# Reading a nanobody interface, mutation by mutation

The target is a virulence factor domain-containing protein, possibly just one domain of it.

Target sequence: MAEITVVYWRDIPAQVIVGKGRRGSKAVLPERFEQAIDRCAMKIGAKDSDAYLSEWRKVPSGTAEGDPDAVAKETAERLDSEHGPDVIRVLIANDGWAKSA

The target's site spans helices carrying acidic Glu31, Glu34 and Asp38 and hydrophobic Tyr52 and Leu53, strands presenting Val7, Gln15, Lys26, Trp56 and Lys58, and a loop bearing Arg22. The binder is a nanobody that engages it through the CDR2 and CDR3 loops.

Starting nanobody: QVQLVESGGGLVQAGGSLRLSCAASGRTSRTASLGWFRRAPGKEREFVATIRTRTGRTFYTDSVKGRFTISRDHAKNTVSLQMNSLRPEDTAVYYCAATETVASRTKPEDMDYWGQGTRVTVSA

Structure prediction before any mutation:
């Protein structure tokens, strides 16, 4: 059983890590996710590096059996499919948050 | 996995300029950010500048803002640090660093790969 961690900026996912530390298996979501994050940061006036950097978070997202590289890729693909253009547009409109408050 | 080799260090007078380069080789496609840290004599390694590989967004420690510029050449897999208006306080060994984690902040322990360092000395 390996731990699954999803890296978010606010509520926008960016990367999946399976396992611990810097040796964990990693899958980066498609480029449009980081571009959406950058758009939110620019839109809300987060020109300050500290404000932008402080919103990154690692969220424990369960465990899985199997090859860690495959688990990471599959998890990233699921997150990608769950965050289509309409979902991303709503997140951007809400400054990176899935829900107000 | 990823190898980082710095160049461009040396001795320079206060007010002068230097350009550091870092050549990245190996499995570079997974790097999320590249950056520069420095260690002054008797001090801990500190963050200087970083660049996000996918967006090109840059971040700087306050003491170098407006004087240092980080840039990346995708074709050559290099990252550079243009250092202008140098001060004696900028004297340090400068290290190129890279991480595969997008959540990495400006802490040395978040970096996955390090170069050997290049020495910059700024004389009064």
């Amino acid at each position: 059983m390996a731990e699954i961690t999803v890296v978010y900026w606010r509520d926008i996912p960016a990367q999946v890590i399976v396992g611990k530390g810097r040796r964990g298996s990693k899958a980066v979501l498609p480029e449009r996710f980081e571009q959406a994050i950058d758009r939110c940061a620019m839109k809300i006036g987060a020109k300050d590096s500290d404000a932008y950097l402080s919103e990154w978070r690692k969220v424990p997202s369960g465990t899985a059996e199997g090859d860690p590289d495959a688990v990471a890729k599959e998890t990233a693909e699921r997150l990608d499919s769950e965050h289509g253009p309409d979902v991303i547009r709503v997140l951007i409109a809400n400054d990176g948050w899935a829900k107000s408050a | 996995q990823v190898q980082l080799v710095e160049s461009g260090g040396g001795l320079v007078q206060a007010g002068g300029s230097l350009r550091l380069s870092c050549a990245a080789s190996g499995r570079t496609s997974r790097t999320a950010s590249l950056g520069w840290f420095r260690r002054a004599p008797g001090k801990e390694r500190e963050f200087v500048a970083t660049i996000r590989t996918r967006t090109g967004r840059t971040f700087y420690t306050d003491s170098v803002k407006g004087r240092f510029t980080i840039s990346r050449d995708h074709a050559k897999n290099t990252v550079s640090l243009q250092m202008n208006s140098l001060r004696p306080e900028d004297t340090a060994v400068y290290y190129c660093a890279a991480t595969e984690t997008v959540a990495s902040r400006t802490k040395p322990e978040d970096m996955d790969y390090w170069g050997q360092g290049t020495r910059v000395t700024v004389s009064a």

Numbering is sequential along each chain and follows no antibody scheme. All structures and binding effects are computed, not measured: they come from a model that predicts complexes and scores their interfaces. Each round mutates the running best, initially the starting nanobody, and is compared with it.

## Round 1: R54H

Binder Arg54, in CDR2, lies against target Val28 and Glu31 and hydrogen-bonds to the Leu29 backbone. What does histidine do here?

Prediction: The mutation is expected to reduce affinity. The complex cannot be modelled reliably, so insufficient reach is only a possible reason.

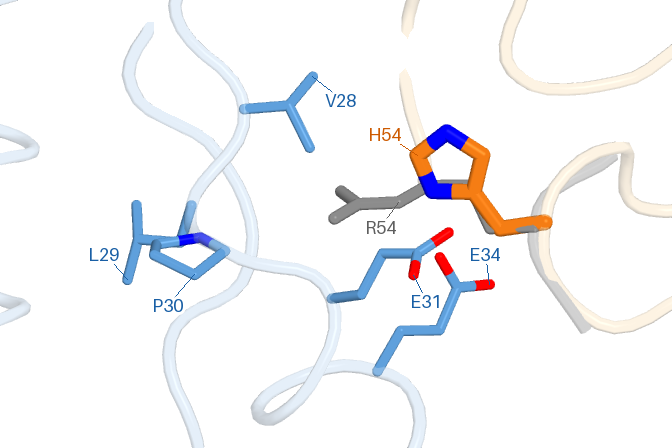
R54H near target Val28, Leu29 and Glu31, with the old side chain gray, the new one orange and target residues blue. Only one of the repeated predictions is pictured each time, with dashes for its possible hydrogen bonds; the discussion ignores those that don't recur across predictions.

## Round 2: M111V

Binder Met111, in CDR3, only grazes target Arg22. How does valine compare?

Prediction: Binding is predicted to stay about the same. Valine makes equally faint contact, suggesting that this side chain contributes little.

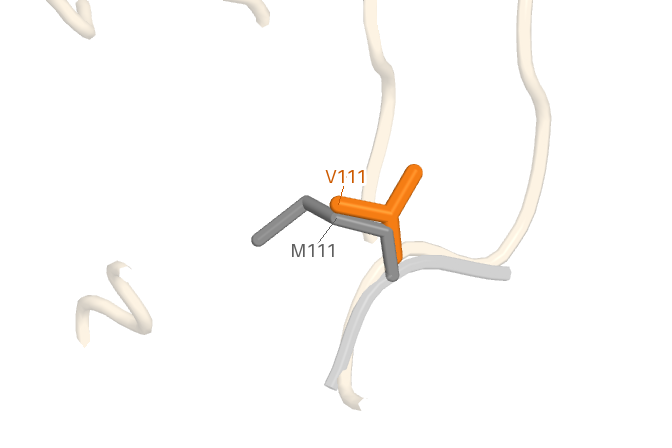
M111V, with no target residue close enough to draw.

## Round 3: V102P

Binder Val102, in CDR3, nestles among target Val7, Gln15 and Trp56, and its backbone hydrogen-bonds to Gln15. What happens with proline?

Prediction: This variant is expected to be a far weaker binder, and its placement on the target is uncertain. Proline lacks an amide hydrogen and restricts the backbone, which may disrupt the pairing with Gln15.

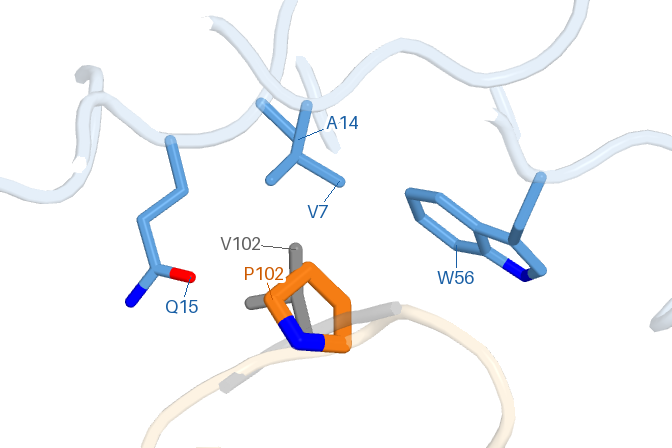
V102P with target Val7, Gln15 and Trp56.

## Round 4: R57V

Binder Arg57, in CDR2, forms a salt bridge with target Asp38. What follows from substituting valine?

Prediction: Little change in affinity is expected. Valine hardly reaches Asp38, but binder Arg54 gains a salt bridge to target Glu34 and binder Thr55 settles against Asp38, which may compensate.

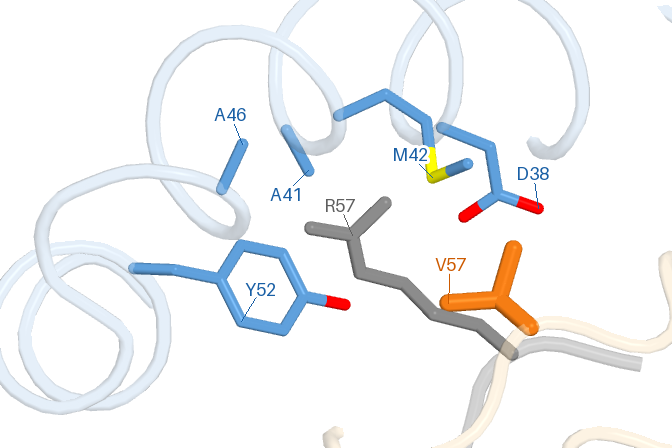
R57V with target Asp38 and Met42.

## Round 5: T53V

Binder Thr53, in CDR2, has no consistent contact with the target. Does valine alter anything?

Prediction: The two designs are about level by the score. Valine finds no steady partner either, and its similar shape probably leaves the loop undisturbed.

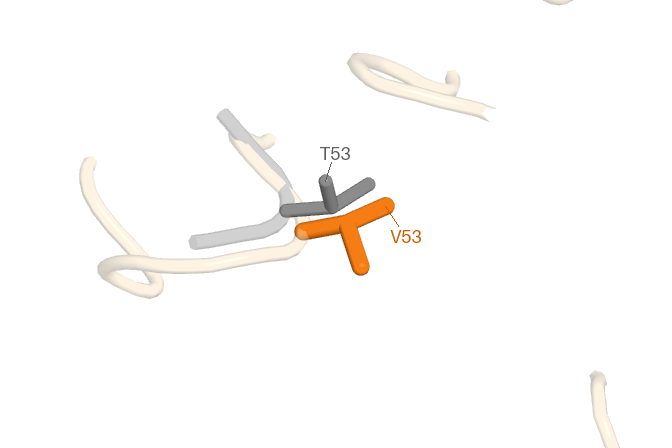
T53V, with no target residue in drawing range.

## Round 6: R54H and T55R

In CDR2, binder Arg54 meets target Val28, Leu29 and Glu31, while binder Thr55 rests on target Glu34. How do histidine and arginine fare together?

Prediction: The pair is predicted to impair binding, and no dependable arrangement emerges to explain why. A neighboring arginine apparently does not make up for R54H.

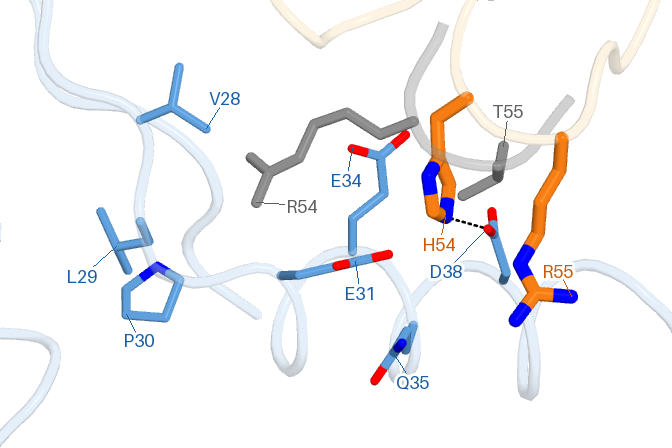
R54H and T55R with target Val28, Glu31, Glu34 and Asp38.

## Round 7: V102L

Binder Val102 contacts target Val7, Gln15 and Trp56. What does the larger leucine do?

Prediction: Affinity is expected to hold roughly steady. Leucine trades target Val7 for Ala14, keeping Trp56 and the backbone bond to Gln15. The position seems to accept either aliphatic residue while that bond survives.

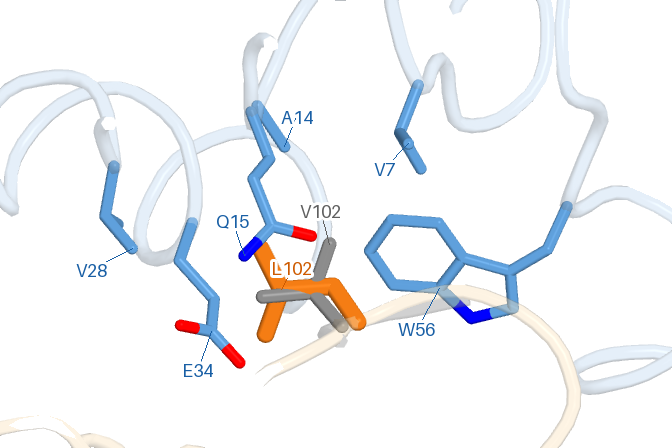
V102L with target Val7, Ala14, Gln15 and Trp56.

## Round 8: T101D

Binder Thr101, in CDR3, brushes target Gln15, Ile17, Lys26 and Lys58. What is the effect of aspartate?

Prediction: It is expected to enhance affinity greatly, and T101D enters the running best. Asp101 forms a salt bridge with Lys58, so matching this basic patch is the likely cause. Binder Asp110 also gains a backbone hydrogen bond to target Arg22, while binder Arg54 and Glu100 lose contacts with target Leu29 and Lys26, respectively.

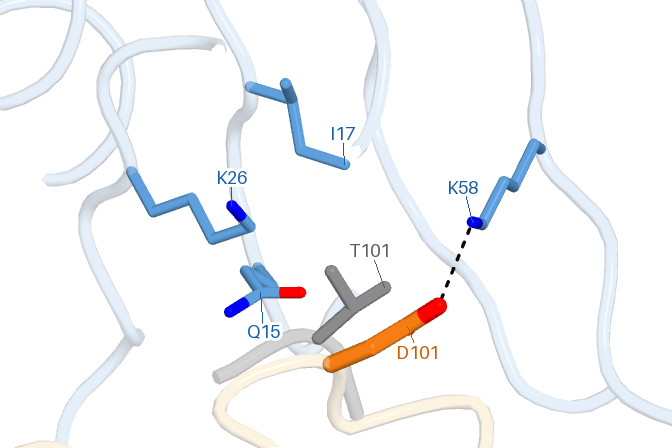
T101D with target Gln15, Ile17, Lys26 and Lys58.

## Round 9: R52K and R54D

In CDR2, binder Arg52 makes a salt bridge to target Glu34 and leans on Tyr52; binder Arg54 touches target Glu31. How do lysine and aspartate compare?

Prediction: Together they are predicted to weaken binding. Lys52 keeps the bridge but not the tyrosine contact, and Asp54 puts negative charge beside Glu34. Repulsion is plausible, though neither mutation is tested alone.

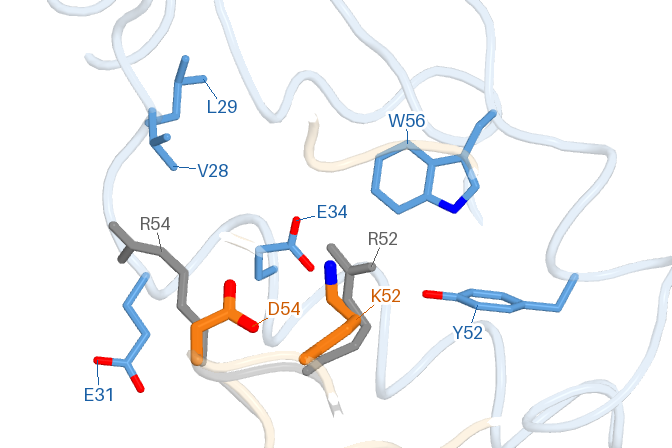
R52K and R54D with target Glu31, Glu34 and Tyr52.

## Round 10: M111D

Binder Met111 sits at the fringe of target Arg22. What does a negative charge do there?

Prediction: Modelled binding is essentially unchanged. Aspartate makes no lasting target contact, suggesting that an opposite charge nearby is of little use without suitable geometry.

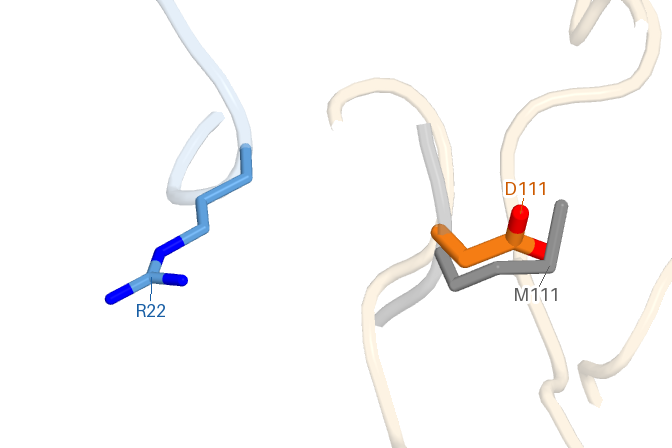
M111D with target Arg22.

## Round 11: M111F and D112V

Target Arg22 lightly contacts binder Met111 and forms a salt bridge with binder Asp112. What if both CDR3 positions carry new hydrophobic residues?

Prediction: The variant is inferior by the score. Phe111 makes a backbone hydrogen bond to Arg22 as binder Asp110 loses its own, and Val112 touches Arg22 without pairing charges. Either mutation could be responsible.

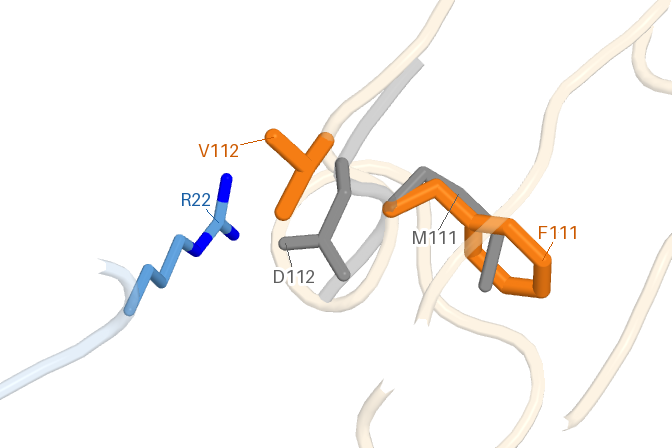
M111F and D112V with target Arg22.

## Round 12: T55Q

Binder Thr55 lies along the target helix at Glu34, Gln35 and Asp38. How does glutamine fare?

Prediction: No real shift in affinity is expected. Gln55 hydrogen-bonds to target Glu31 but leaves Asp38, perhaps an even trade, although binder Arg54 and Glu100 regain their contacts with target Leu29 and Lys26.

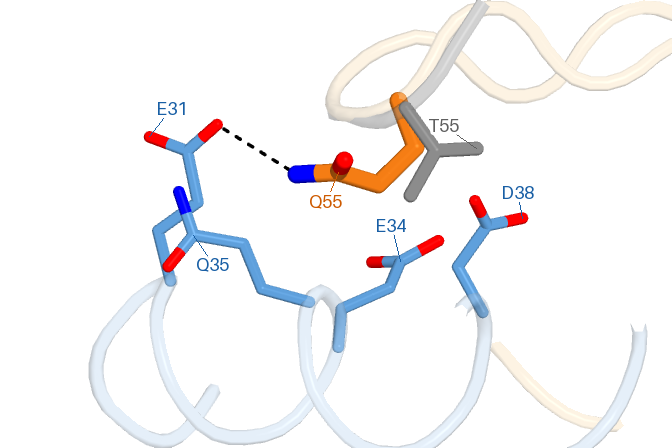
T55Q with target Glu31, Glu34, Gln35 and Asp38.

## Round 13: R52H

Binder Arg52 pairs with target Glu34 and touches Tyr52. What happens with histidine?

Prediction: A weaker binder is expected. The shorter, mostly neutral His52 loses the salt bridge and only skims Tyr52. Binder Arg54 picks up a bridge to Glu34, apparently without making good the loss.

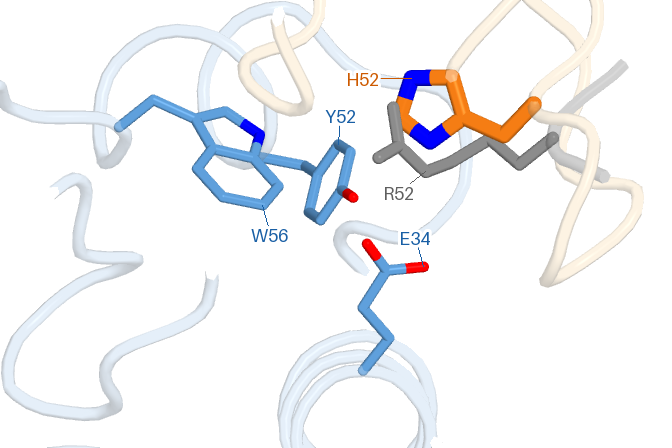
R52H with target Glu34, Tyr52 and Trp56.

## Round 14: T55I

Binder Thr55 rests against target Glu34, Gln35 and Asp38. What does isoleucine bring?

Prediction: T55I is predicted to improve binding and joins the running best. Ile55 lies against Glu34 and Asp38, plausibly covering their nonpolar stems. Binder Arg54 also gains a salt bridge to Glu34 and a hydrogen bond to the target's Leu29 backbone.

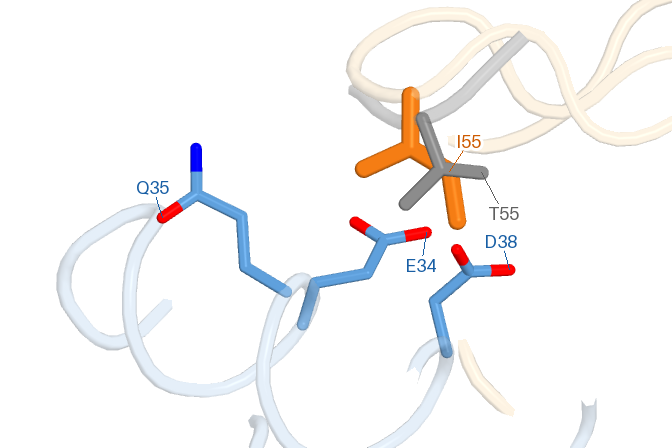
T55I with target Glu34, Gln35 and Asp38.

## Round 15: R57T

Binder Arg57 now bridges to target Asp38 and lies against Met42. How does threonine compare?

Prediction: It is expected to reduce affinity. Thr57 offers only a hydrogen bond to Asp38, and binder Arg105 ends up near the like-charged target Lys58. Since valine is tolerated in round 4, the cost of losing this bridge may depend on the replacement and its surroundings.

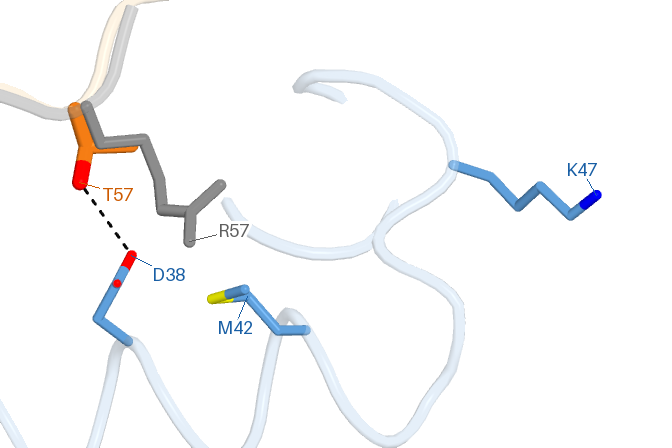
R57T with target Asp38, Met42 and Lys47.

## Round 16: R52N and D112N

Binder Arg52 and Asp112 form salt bridges with target Glu34 and Arg22, respectively. What if both become asparagine?

Prediction: The combination is predicted to impair binding. Both bridges give way to hydrogen bonds, and binder Asp110 loses its backbone bond to Arg22. Lost charge pairing is a likely reason, but this round cannot apportion it.

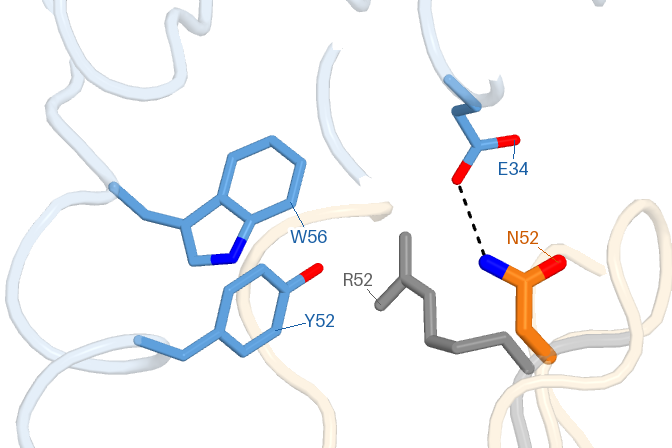
R52N with target Glu34, Tyr52 and Trp56.

## Round 17: A103D and R105F

In CDR3, binder Ala103 rests on target Trp56, while binder Arg105 grazes target Leu53 and Ser54. What do aspartate and phenylalanine do?

Prediction: The pair is predicted to strengthen binding greatly, and both enter the running best. Asp103 contacts target Val7 and Trp56 and takes over the Lys58 salt bridge, as binder Asp101 turns to target Lys26. Phe105 settles against target Ser49, Tyr52 and Leu53, and binder Thr106 also reaches Leu53. Charge matching and hydrophobic burial may both contribute; neither mutation can be credited alone.

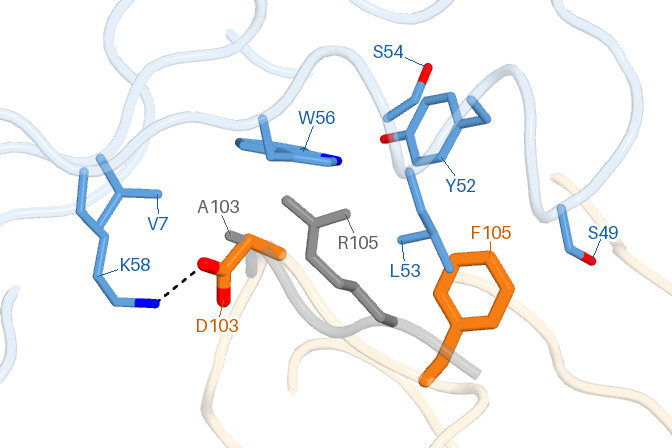
A103D and R105F with target Tyr52, Leu53, Trp56 and Lys58.

## Round 18: D112N

Binder Asp112 forms a salt bridge with target Arg22. What does asparagine do on its own?

Prediction: Expected affinity is about the same, so the running best stands. Asn112 only brushes target Arg22 and Lys26. The bridge seems dispensable here, perhaps because binder Asp101 also pairs with Arg22 in the running best.

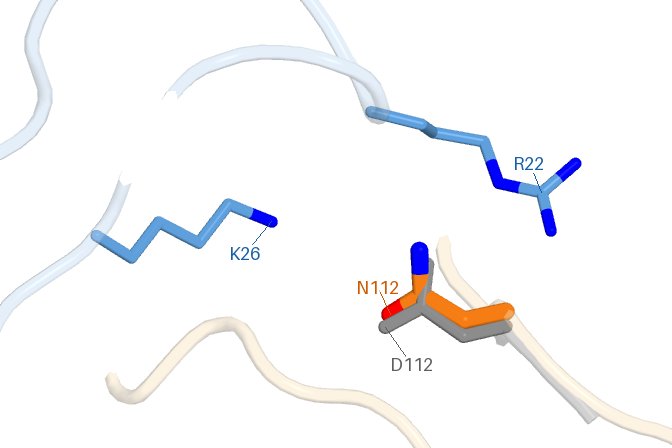
D112N with target Arg22 and Lys26.

## The overall best: T55I, T101D, A103D and R105F

This design is far superior to the start by the score, and its interface is modelled with confidence.

Final nanobody: QVQLVESGGGLVQAGGSLRLSCAASGRTSRTASLGWFRRAPGKEREFVATIRTRIGRTFYTDSVKGRFTISRDHAKNTVSLQMNSLRPEDTAVYYCAATEDVDSFTKPEDMDYWGQGTRVTVSA

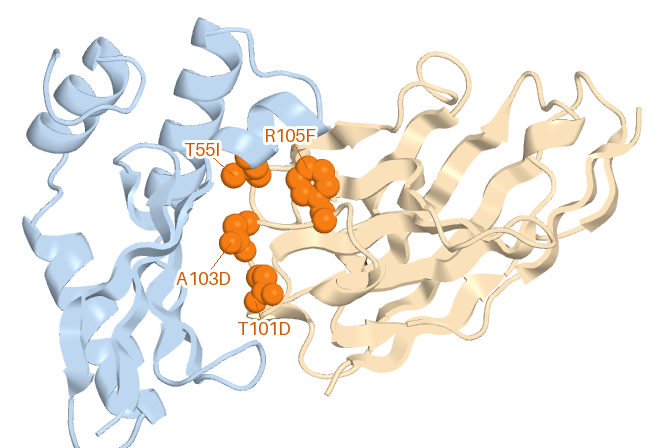
The final complex, with the target pale blue, the binder pale orange and side chains that differ from the start as orange spheres.

## What this target wants

In CDR2, the predictions favor arginines at binder positions 52 and 54, and less consistently 57, facing the target's acidic helix. Isoleucine suits position 55, and binder Phe59, never varied, contacts target Asp48 and Tyr52.

In CDR3, they favor aspartate at 101 toward the target's basic residues, and valine or leucine at 102, against target Trp56 with its backbone bonded to Gln15. Aspartate at 103 and phenylalanine at 105 are favored as a pair, meeting target Lys58 and the patch around Tyr52 and Leu53. Binder positions 53, 111 and 112 tolerate the single mutations tried.

The predictions disfavor proline at binder position 102, histidine at 52 or 54, threonine at 57, and M111F combined with D112V. Negative charge beside target Glu34 is probably also best avoided.